A binder for this site on the DUF1993 domain-containing protein from Alphaproteobacteria had to cover aromatic and aliphatic side chains while accommodating the charged groups among them. Burying nonpolar surface generally favors association, whereas burying a charge without a partner opposes it. The structures and binding effects described here were computed rather than measured, and may be mistaken.

Target sequence: MTVSLYSVAVPPMLQILSATSGLLTKARAFCAEQGVAEAELAEIRLAPDMWPFSWQVRACTTYSASAVQALESGRHAPDFCDVPADFDVLDGMVADAIAVLRGVSPEVIDAAADKNVLYTIQDFGMNFTGADFITSFTLPSFHFHAAMVYAILRNQGLTIGKRDFLGRVLRKA

Starting minibinder, 63 residues: MSRAIPSPGAFYRAASELLRELERRGELGSPDARTARRALVHNALNNAPSPEYARLIEEALRR

Predicted starting complex, target first:
Amino acid sequence: MTVSLYSVAVPPMLQILSATSGLLTKARAFCAEQGVAEAELAEIRLAPDMWPFSWQVRACTTYSASAVQALESGRHAPDFCDVPADFDVLDGMVADAIAVLRGVSPEVIDAAADKNVLYTIQDFGMNFTGADFITSFTLPSFHFHAAMVYAILRNQGLTIGKRDFLGRVLRKA
Amino acid sequence: MSRAIPSPGAFYRAASELLRELERRGELGSPDARTARRALVHNALNNAPSPEYARLIEEALRR
């Protein structure tokens, strides 16, 4: 049996994104319960110089659905424009990322393992094989940002734990 | 007292604006252009705008 690039990337991304969608729902319930404006929560930073909650949520989609699409195109140039401080928008981003990932072809992803992916910011670039792009950059970045979403909410007082971050793990039957 | 740390969007826009201005002036090889490019990479890879880079970008835009 051979482990495929698809199998180590896409089902685990869907697992964590589904859990992140659940965290957004809990965050909205928390805002309603505590009388906190959702726009205010969306702007919370764990440290003064860190990206706010809204940017952490968008980054979860950047380093999942968008990165997998970049395996197909050969290029990843993330968007750094503003993220609206609006939970309807944040929910939509996560839902759209889930939909994209559900539609990818395992064969297309696996064929990209040896192909080049160029990650760019302006004229700065990093070249990767598709496999190294996913395993050494994308997945660590994805988990970093998903953990930041969890951590900001926990720090704000949500009654959540590691199980809420992990969601439904992929157990053997 | 520390200066306010800009939003990552404001930081990105300021650095990008500086690069566009320097391009118009034929100065993409200048120290200010190098600073702007490093600032954008820093913001993207460190999950944080840097207060020092934000200050340098602001100063360069005033020139």
């Amino acid at each position: 049996m051979t482990v495929s690039l698809y199998s180590v990337a896409v089902p685990p991304m869907l697992q964590i994104l589904s859990a992140t969608s659940g965290l957004l729902t809990k965050a909205r319930a928390f805002c309603a319960e505590q009388g906190v404006a959702e726009a205010e929560l969306a702007e919370i930073r764990l440290a003064p110089d860190m990206w706010p909650f809204s940017w952490q949520v968008r980054a979860c989609t950047t380093y999942s659905a968008s990165a997998v699409q970049a395996l197909e195109s050969g290029r990843h140039a993330p968007d750094f424009c503003d993220v609206p401080a609006d939970f309807d928008v944040l929910d939509g981003m996560v839902a759209d990322a889930i939909a994209v990932l559900r539609g990818v072809s395992p064969e297309v992803i696996d064929a990209a393992a040896d192909k080049n992916v160029l990650y760019t910011i302006q004229d700065f670039g990093m070249n990767f094989t598709g496999a190294d792009f996913i395993t050494s950059f994308t997945l660590p970045s994805f988990h970093f940002h998903a953990a930041m979403v969890y951590a900001i909410l926990r720090n704000q007082g949500l009654t959540i734990g590691k199980r809420d971050f992990l969601g439904r793990v992929l157990r053997k039957a | 007292m520390s200066r306010a740390i800009p939003s990552p969007g404001a930081f990105y826009r300021a650095a990008s604006e500086l690069l566009r201005e320097l391009e118009r002036r034929g100065e993409l090889g200048s120290p200010d252009a190098r600073t702007a490019r490093r600032a954008l990479v820093h913001n993207a890879l460190n999950n944080a705008p840097s207060p020092e880079y934000a200050r340098l970008i602001e100063e360069a835009l005033r020139r």

In the starting model, the binder's N-terminal loop and helix 1 met target R45, P48, D49, W51, P52, W55, F80 and D82. Helix 2 lay against target F80 and the stretch from Y119 to F124, and the following loop reached target W51 and H145. Each round made replacements in the parent, the best design up to that point.

## Round 1: P8A

Introducing P8A into the binder left its predicted affinity about the same, and the parent was retained. In helix 1, proline had packed against target W51, P52 and W55. Alanine kept both tryptophans but lost P52, suggesting that the proline ring was dispensable.

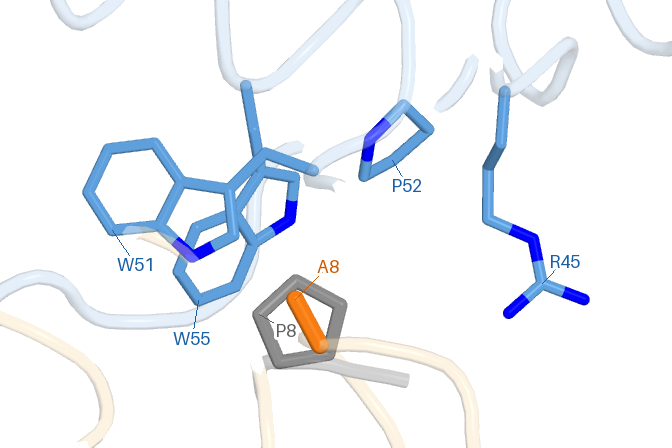
P8A beside target R45, W51, P52 and W55, with the old side chain gray, the new one orange and target residues blue, as in all close-ups. Only one of the repeated predictions is pictured each time, with dashes for its possible hydrogen bonds; the text counts only contacts that most of the models share.

## Round 2: A48V

The A48V variant seemed, in prediction, to bind less strongly than the parent. This loop alanine had only grazed target D49, M50 and W51, and valine yielded no reliable pose. Its branched side chain may have crowded the loop.

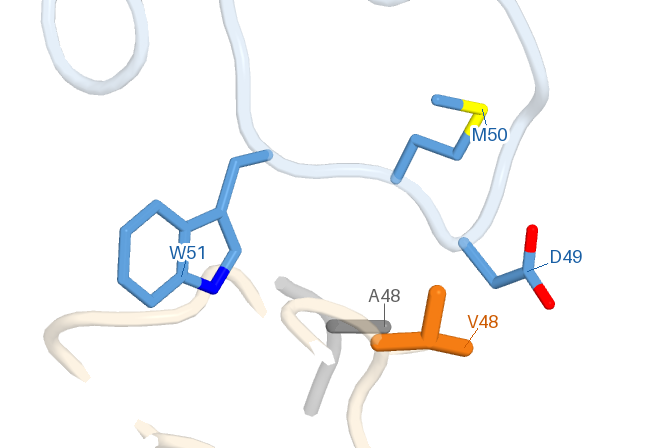
A48V beside target D49, M50 and W51.

## Round 3: P8I, L19V, A44L

Modelled with the target, the P8I/L19V/A44L variant appeared a much weaker binder and could not be placed with confidence. Binder L19 had been peripheral, but P8 had met the target tryptophans and A44, in helix 2, had nestled against target F80 and I121. Crowding at either was plausible, though untested separately.

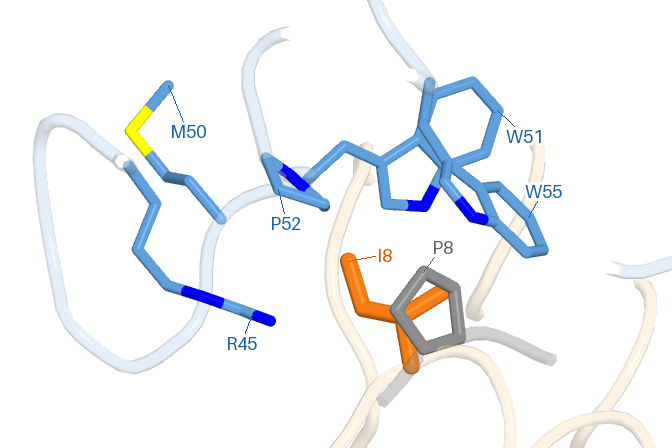
P8I beside target R45, M50, W51, P52 and W55.

## Round 4: Y12H, N43R, A44W

Introducing Y12H, N43R and A44W sharply lowered predicted affinity and left the pose uncertain. The replacements altered the binder's packing on target F80 and its hydrogen bond from N43 to target W51. Tryptophan may have been too large for the space alanine occupied.

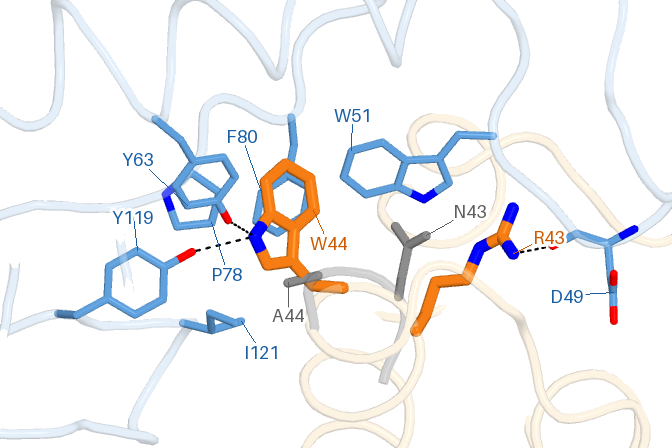
A44W and N43R near target W51, F80, Y119 and I121.

## Round 5: I5H

The I5H variant was predicted to bind about as strongly as the parent and was not adopted. Histidine rested on target P48 and D49 as isoleucine had, so this loop position apparently did not require an aliphatic side chain.

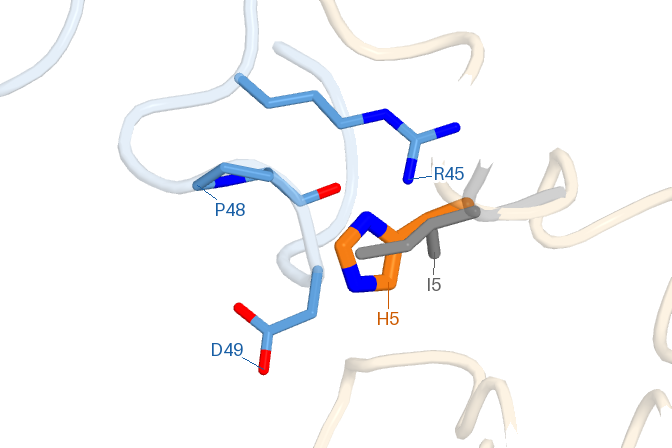
I5H beside target R45, P48 and D49.

## Round 6: P6K, P8A, L40M

The modelled P6K/P8A/L40M variant was seemingly a weaker binder, with no dependable pose. Since P8A alone had been tolerated, suspicion fell on the other replacements. Lysine put a positive charge where the binder backbone had hydrogen-bonded to target R45, and methionine changed the side chain lying on target Q122.

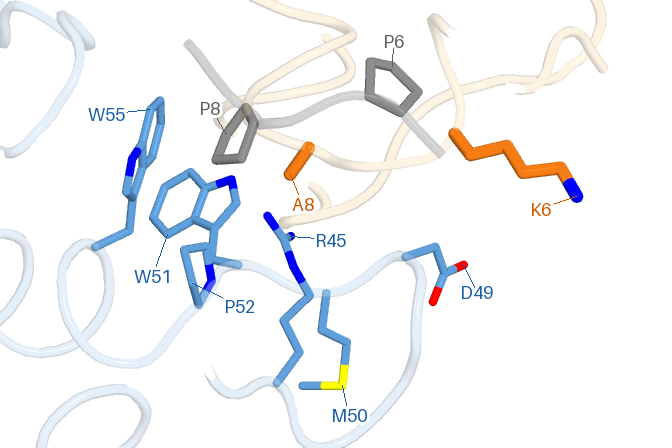
P8A and P6K near target R45, D49, W51 and W55.

## Round 7: S7E, P8V, N47V

Introducing S7E, P8V and N47V kept predicted affinity about level, and the parent stayed. Binder E7 remained at the fringe of target R45, and V8 preserved proline's packing. In the loop after helix 2, V47 kept the backbone bond to target W51 and the packing on W51, F144 and H145. It lost asparagine's hydrogen bond to target Q56, which therefore seemed inessential.

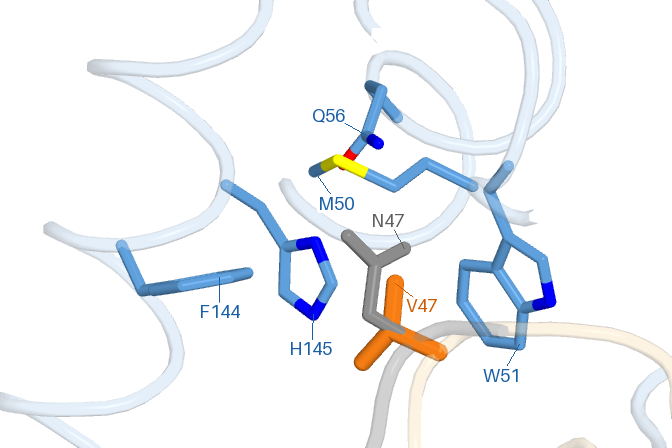
N47V beside target W51, Q56, F144 and H145.

## Round 8: Y12L, V41F, A44W

The Y12L/V41F/A44W variant was computed to bind far less strongly, and no credible pose emerged. The original binder residues had covered target F80, I121 and F124. Every variant with an enlarged residue 44 had now fared poorly, consistent with a tight fit there, although each carried other replacements.

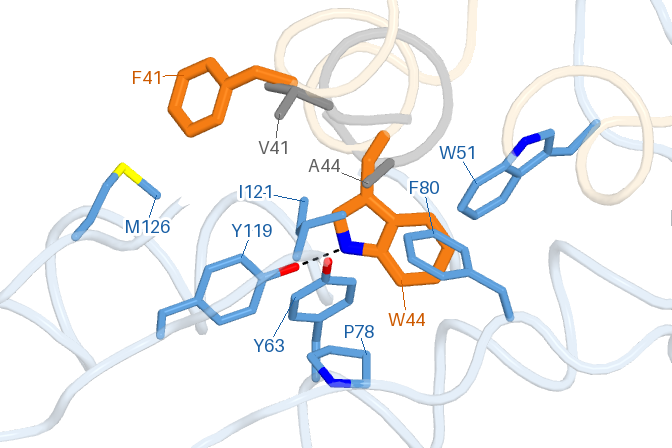
A44W and V41F near target F80, Y119, I121 and M126.

## Round 9: E21Q, L40I, N47S

Modelled in complex, the E21Q/L40I/N47S variant appeared a stronger binder and became the parent. Binder residue 21 made no lasting contact before or after. I40 packed on target Q122 as leucine had, now joined by binder R37. S47 kept its backbone bond and packing with target W51, gave up F144, and hydrogen-bonded to H145 instead of Q56. A short hydroxyl side chain may have suited that histidine, but no replacement could be credited individually.

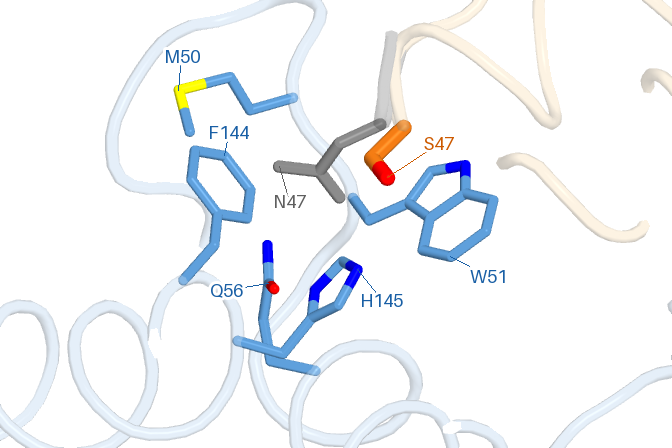
N47S beside target W51, Q56, F144 and H145.

## Round 10: P8W, R37I, P49M

Introducing P8W, R37I and P49M lowered predicted affinity. Binder W8 lost contact with target P52, and I37 merely packed on target D123, where arginine had formed a salt bridge. M49 gained a backbone hydrogen bond to target D49, but the combination was not kept.

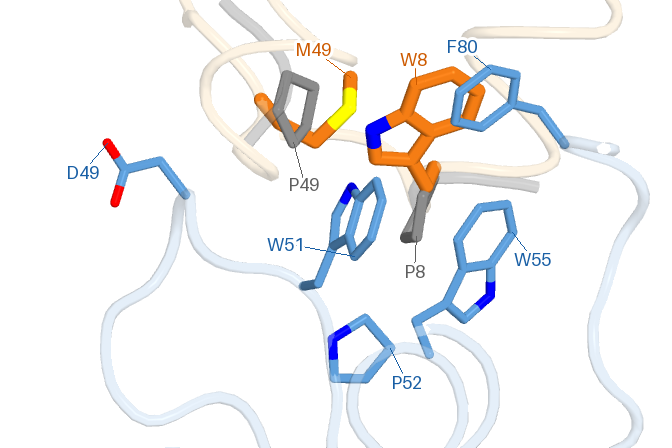
P8W and P49M near target D49, W51, P52 and W55.

## Round 11: P49M

The P49M variant was predicted to bind far more strongly and became the parent. This loop proline had scarcely reached target D49 and W51. Methionine packed on both and formed a backbone hydrogen bond with D49, plausibly because it has the amide hydrogen that proline lacks. The gain came despite lost hydrogen bonds from binder N43 and the S47 backbone to target W51. It also implicated P8W, R37I or both in the previous result.

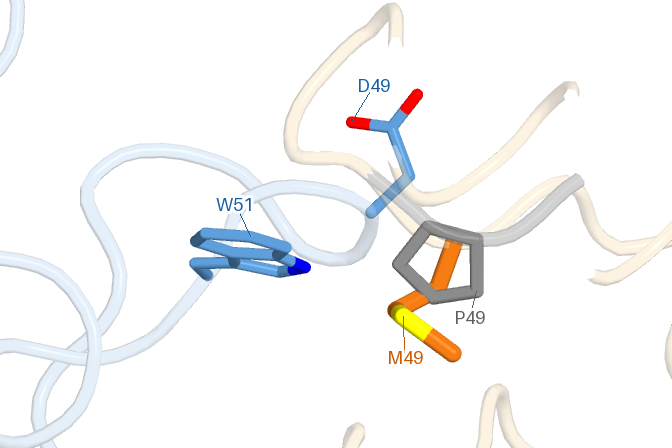
P49M beside target D49 and W51.

## Round 12: Y12E, I40V, L45I

The modelled Y12E/I40V/L45I variant was seemingly a weaker binder. In helix 2, V40 still met target Q122, and I45 still met target I121 and F124. Glutamate, however, hardly reached target W55 and F80, on which binder Y12 had packed, and binder M49 left target W51. Exchanging an aromatic ring for a charge was a likely cost.

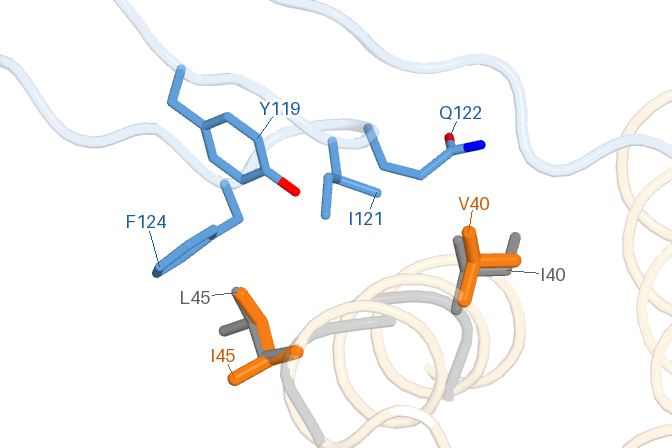
L45I and I40V near target Y119, I121, Q122 and F124.

## Round 13: S47I

Introducing S47I greatly lowered predicted affinity. Isoleucine packed on target W51 and H145 and restored the backbone bond to W51, but could not keep serine's hydrogen bond to H145. Binder Y12 also lost target W55, and binder V41 lost target I121. Because valine had been tolerated in an earlier background, extra bulk displacing the binder may have mattered alongside the missing hydroxyl.

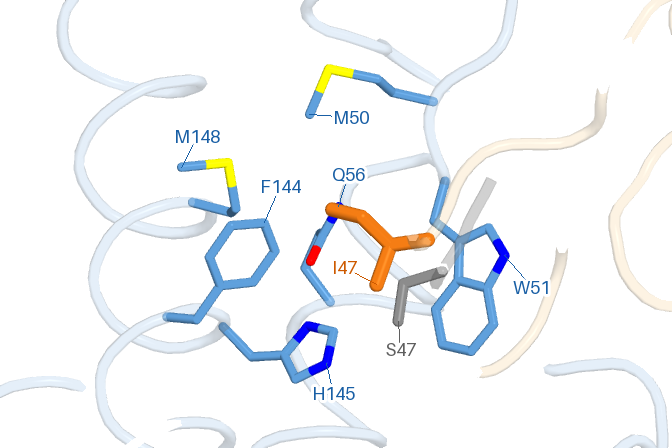
S47I beside target W51, Q56, F144 and H145.

## Round 14: P8D, R37H, A48R

The P8D/R37H/A48R variant seemed, by computation, to bind far less strongly. Binder D8 and R48 formed salt bridges with target R45 and D49, respectively. However, D8 lost target W51 and P52, H37 lost the salt bridge to target D123, and binder M49 lost its packing. The new ion pairs apparently did not compensate.

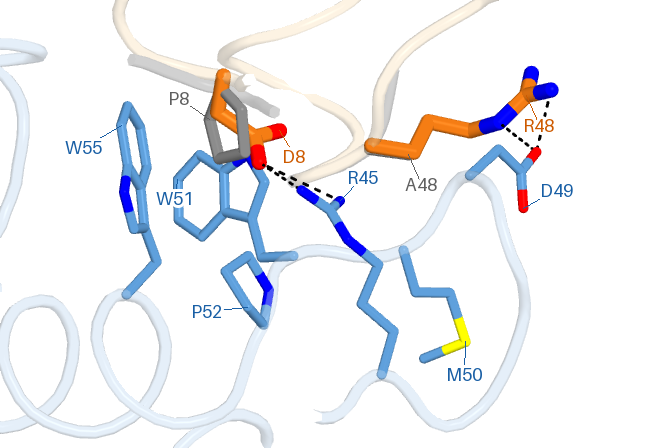
P8D and A48R near target R45, D49, W51 and W55.

## Round 15: Y12P, R13Y, I40F

Modelled with the target, the Y12P/R13Y/I40F variant appeared a much weaker binder. Binder F40 reached beyond target Q122 to F80 and I121, but P12 lost F80, and Y13 replaced the salt bridge to target D82 with simple packing. Proline may also have distorted helix 1, since binder residues 5, 6 and 8 all shed contacts.

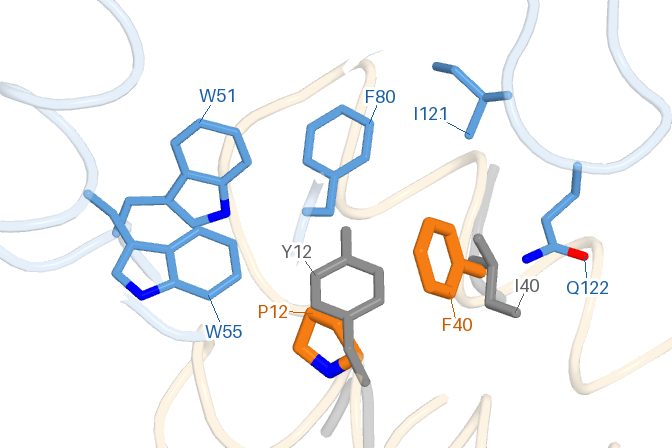
Y12P and I40F near target W55, F80, I121 and Q122.

## Round 16: P6W, G9S, I40H

Introducing P6W, G9S and I40H cut predicted affinity substantially. Binder W6 kept the backbone bond to target R45, and H40 stayed on target Q122. S9 packed on target W55 and hydrogen-bonded to D82, both only brushed by glycine. These contacts did not explain the decline, although packing loosened elsewhere, including between binder M49 and target W51.

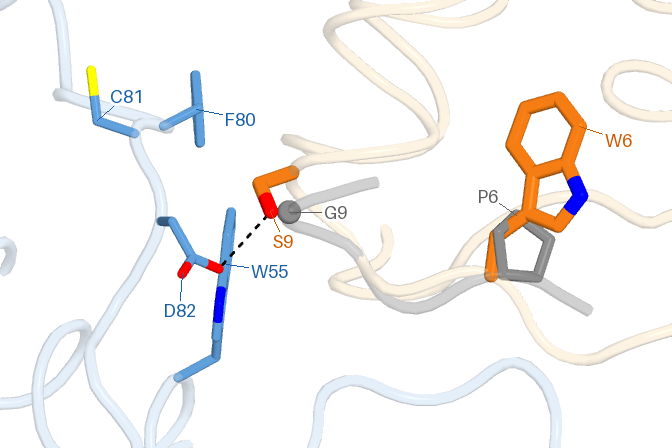
G9S and P6W, with target W55, F80, C81 and D82.

## Round 17: V41F, S47N, M49F

The V41F/S47N/M49F variant was expected to bind far less strongly than the parent. Binder N47 hydrogen-bonded to target H145 and regained F144, but F41 lost target I121, and F49 lost target W51 while keeping its backbone bond. Rigid rings may have fitted less well than compact valine and flexible methionine.

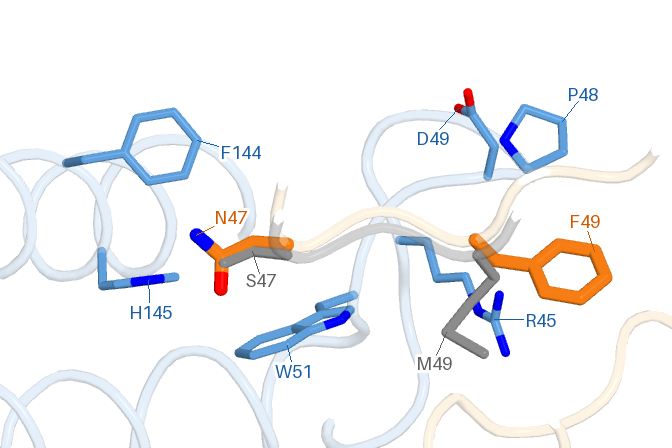
S47N and M49F near target D49, W51, F144 and H145.

## Round 18: S7P, P8Y, L45Y

The modelled S7P/P8Y/L45Y variant was seemingly a far weaker binder. Binder residue 7 stayed peripheral, and Y8 added a hydrogen bond to target W51. Y45 left target I121 for M126 and F137, while binder M49 lost its packing and binder P6 its bond to target R45. The larger side chains may have shifted the interface.

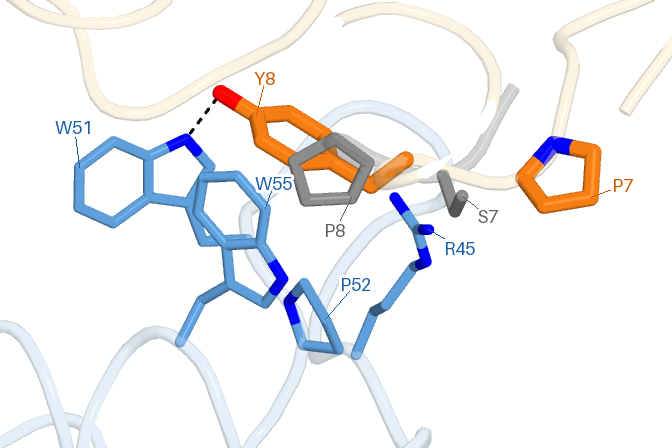
P8Y and S7P near target R45, W51, P52 and W55.

## Round 19: M49K

Introducing M49K sharply lowered predicted affinity. Lysine retained the backbone bond to target D49 but lost methionine's packing on D49 and W51, and brought a positive charge close to target R45. The backbone bond was thus apparently insufficient without a suitable side chain.

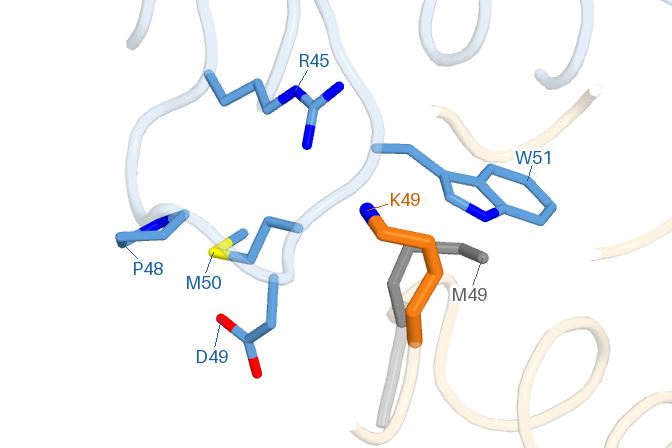
M49K beside target R45, D49 and W51.

## What the predictions favored

The best design came from round 11 and carried E21Q, L40I, N47S and P49M. Its interface was modelled with confidence, and it was predicted to bind far more strongly than the starting design.

Final sequence: MSRAIPSPGAFYRAASELLRQLERRGELGSPDARTARRAIVHNALNSAMSPEYARLIEEALRR

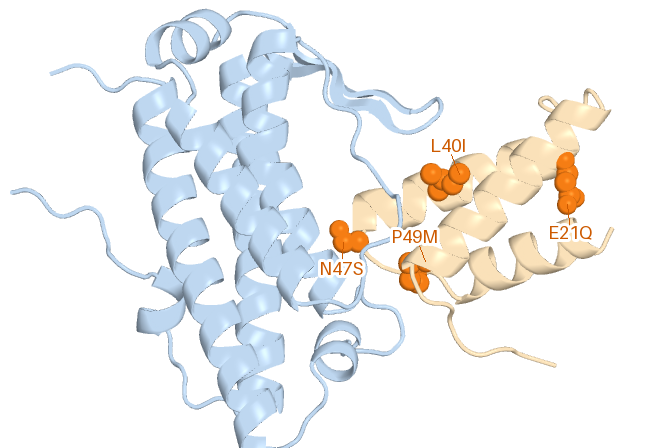
The final complex, with the target pale blue, the binder pale orange and side chains differing from the start shown as orange spheres.

The clearest preferences lay in the loop after helix 2. At binder position 49, the predictions favored methionine, which offered a backbone amide to target D49 and an uncharged, flexible side chain to target W51. They favored serine over isoleucine at 47, next to target H145, and alanine over valine at 48. Position 5 accepted histidine, and position 8 accepted proline, alanine or valine against the target tryptophans.

Other preferences rested on combined replacements and were less certain. The better models kept an aromatic Y12 on target W55 and F80, a small A44 against target F80 and I121, and aliphatic residues at 40, 41 and 45 along target I121, Q122 and F124. Binder R13 and R37 paired with target D82 and D123. The predictions argued against added bulk at binder positions 41, 44, 47 and 48, positive charge near target R45, and new polar contacts gained at the expense of existing packing.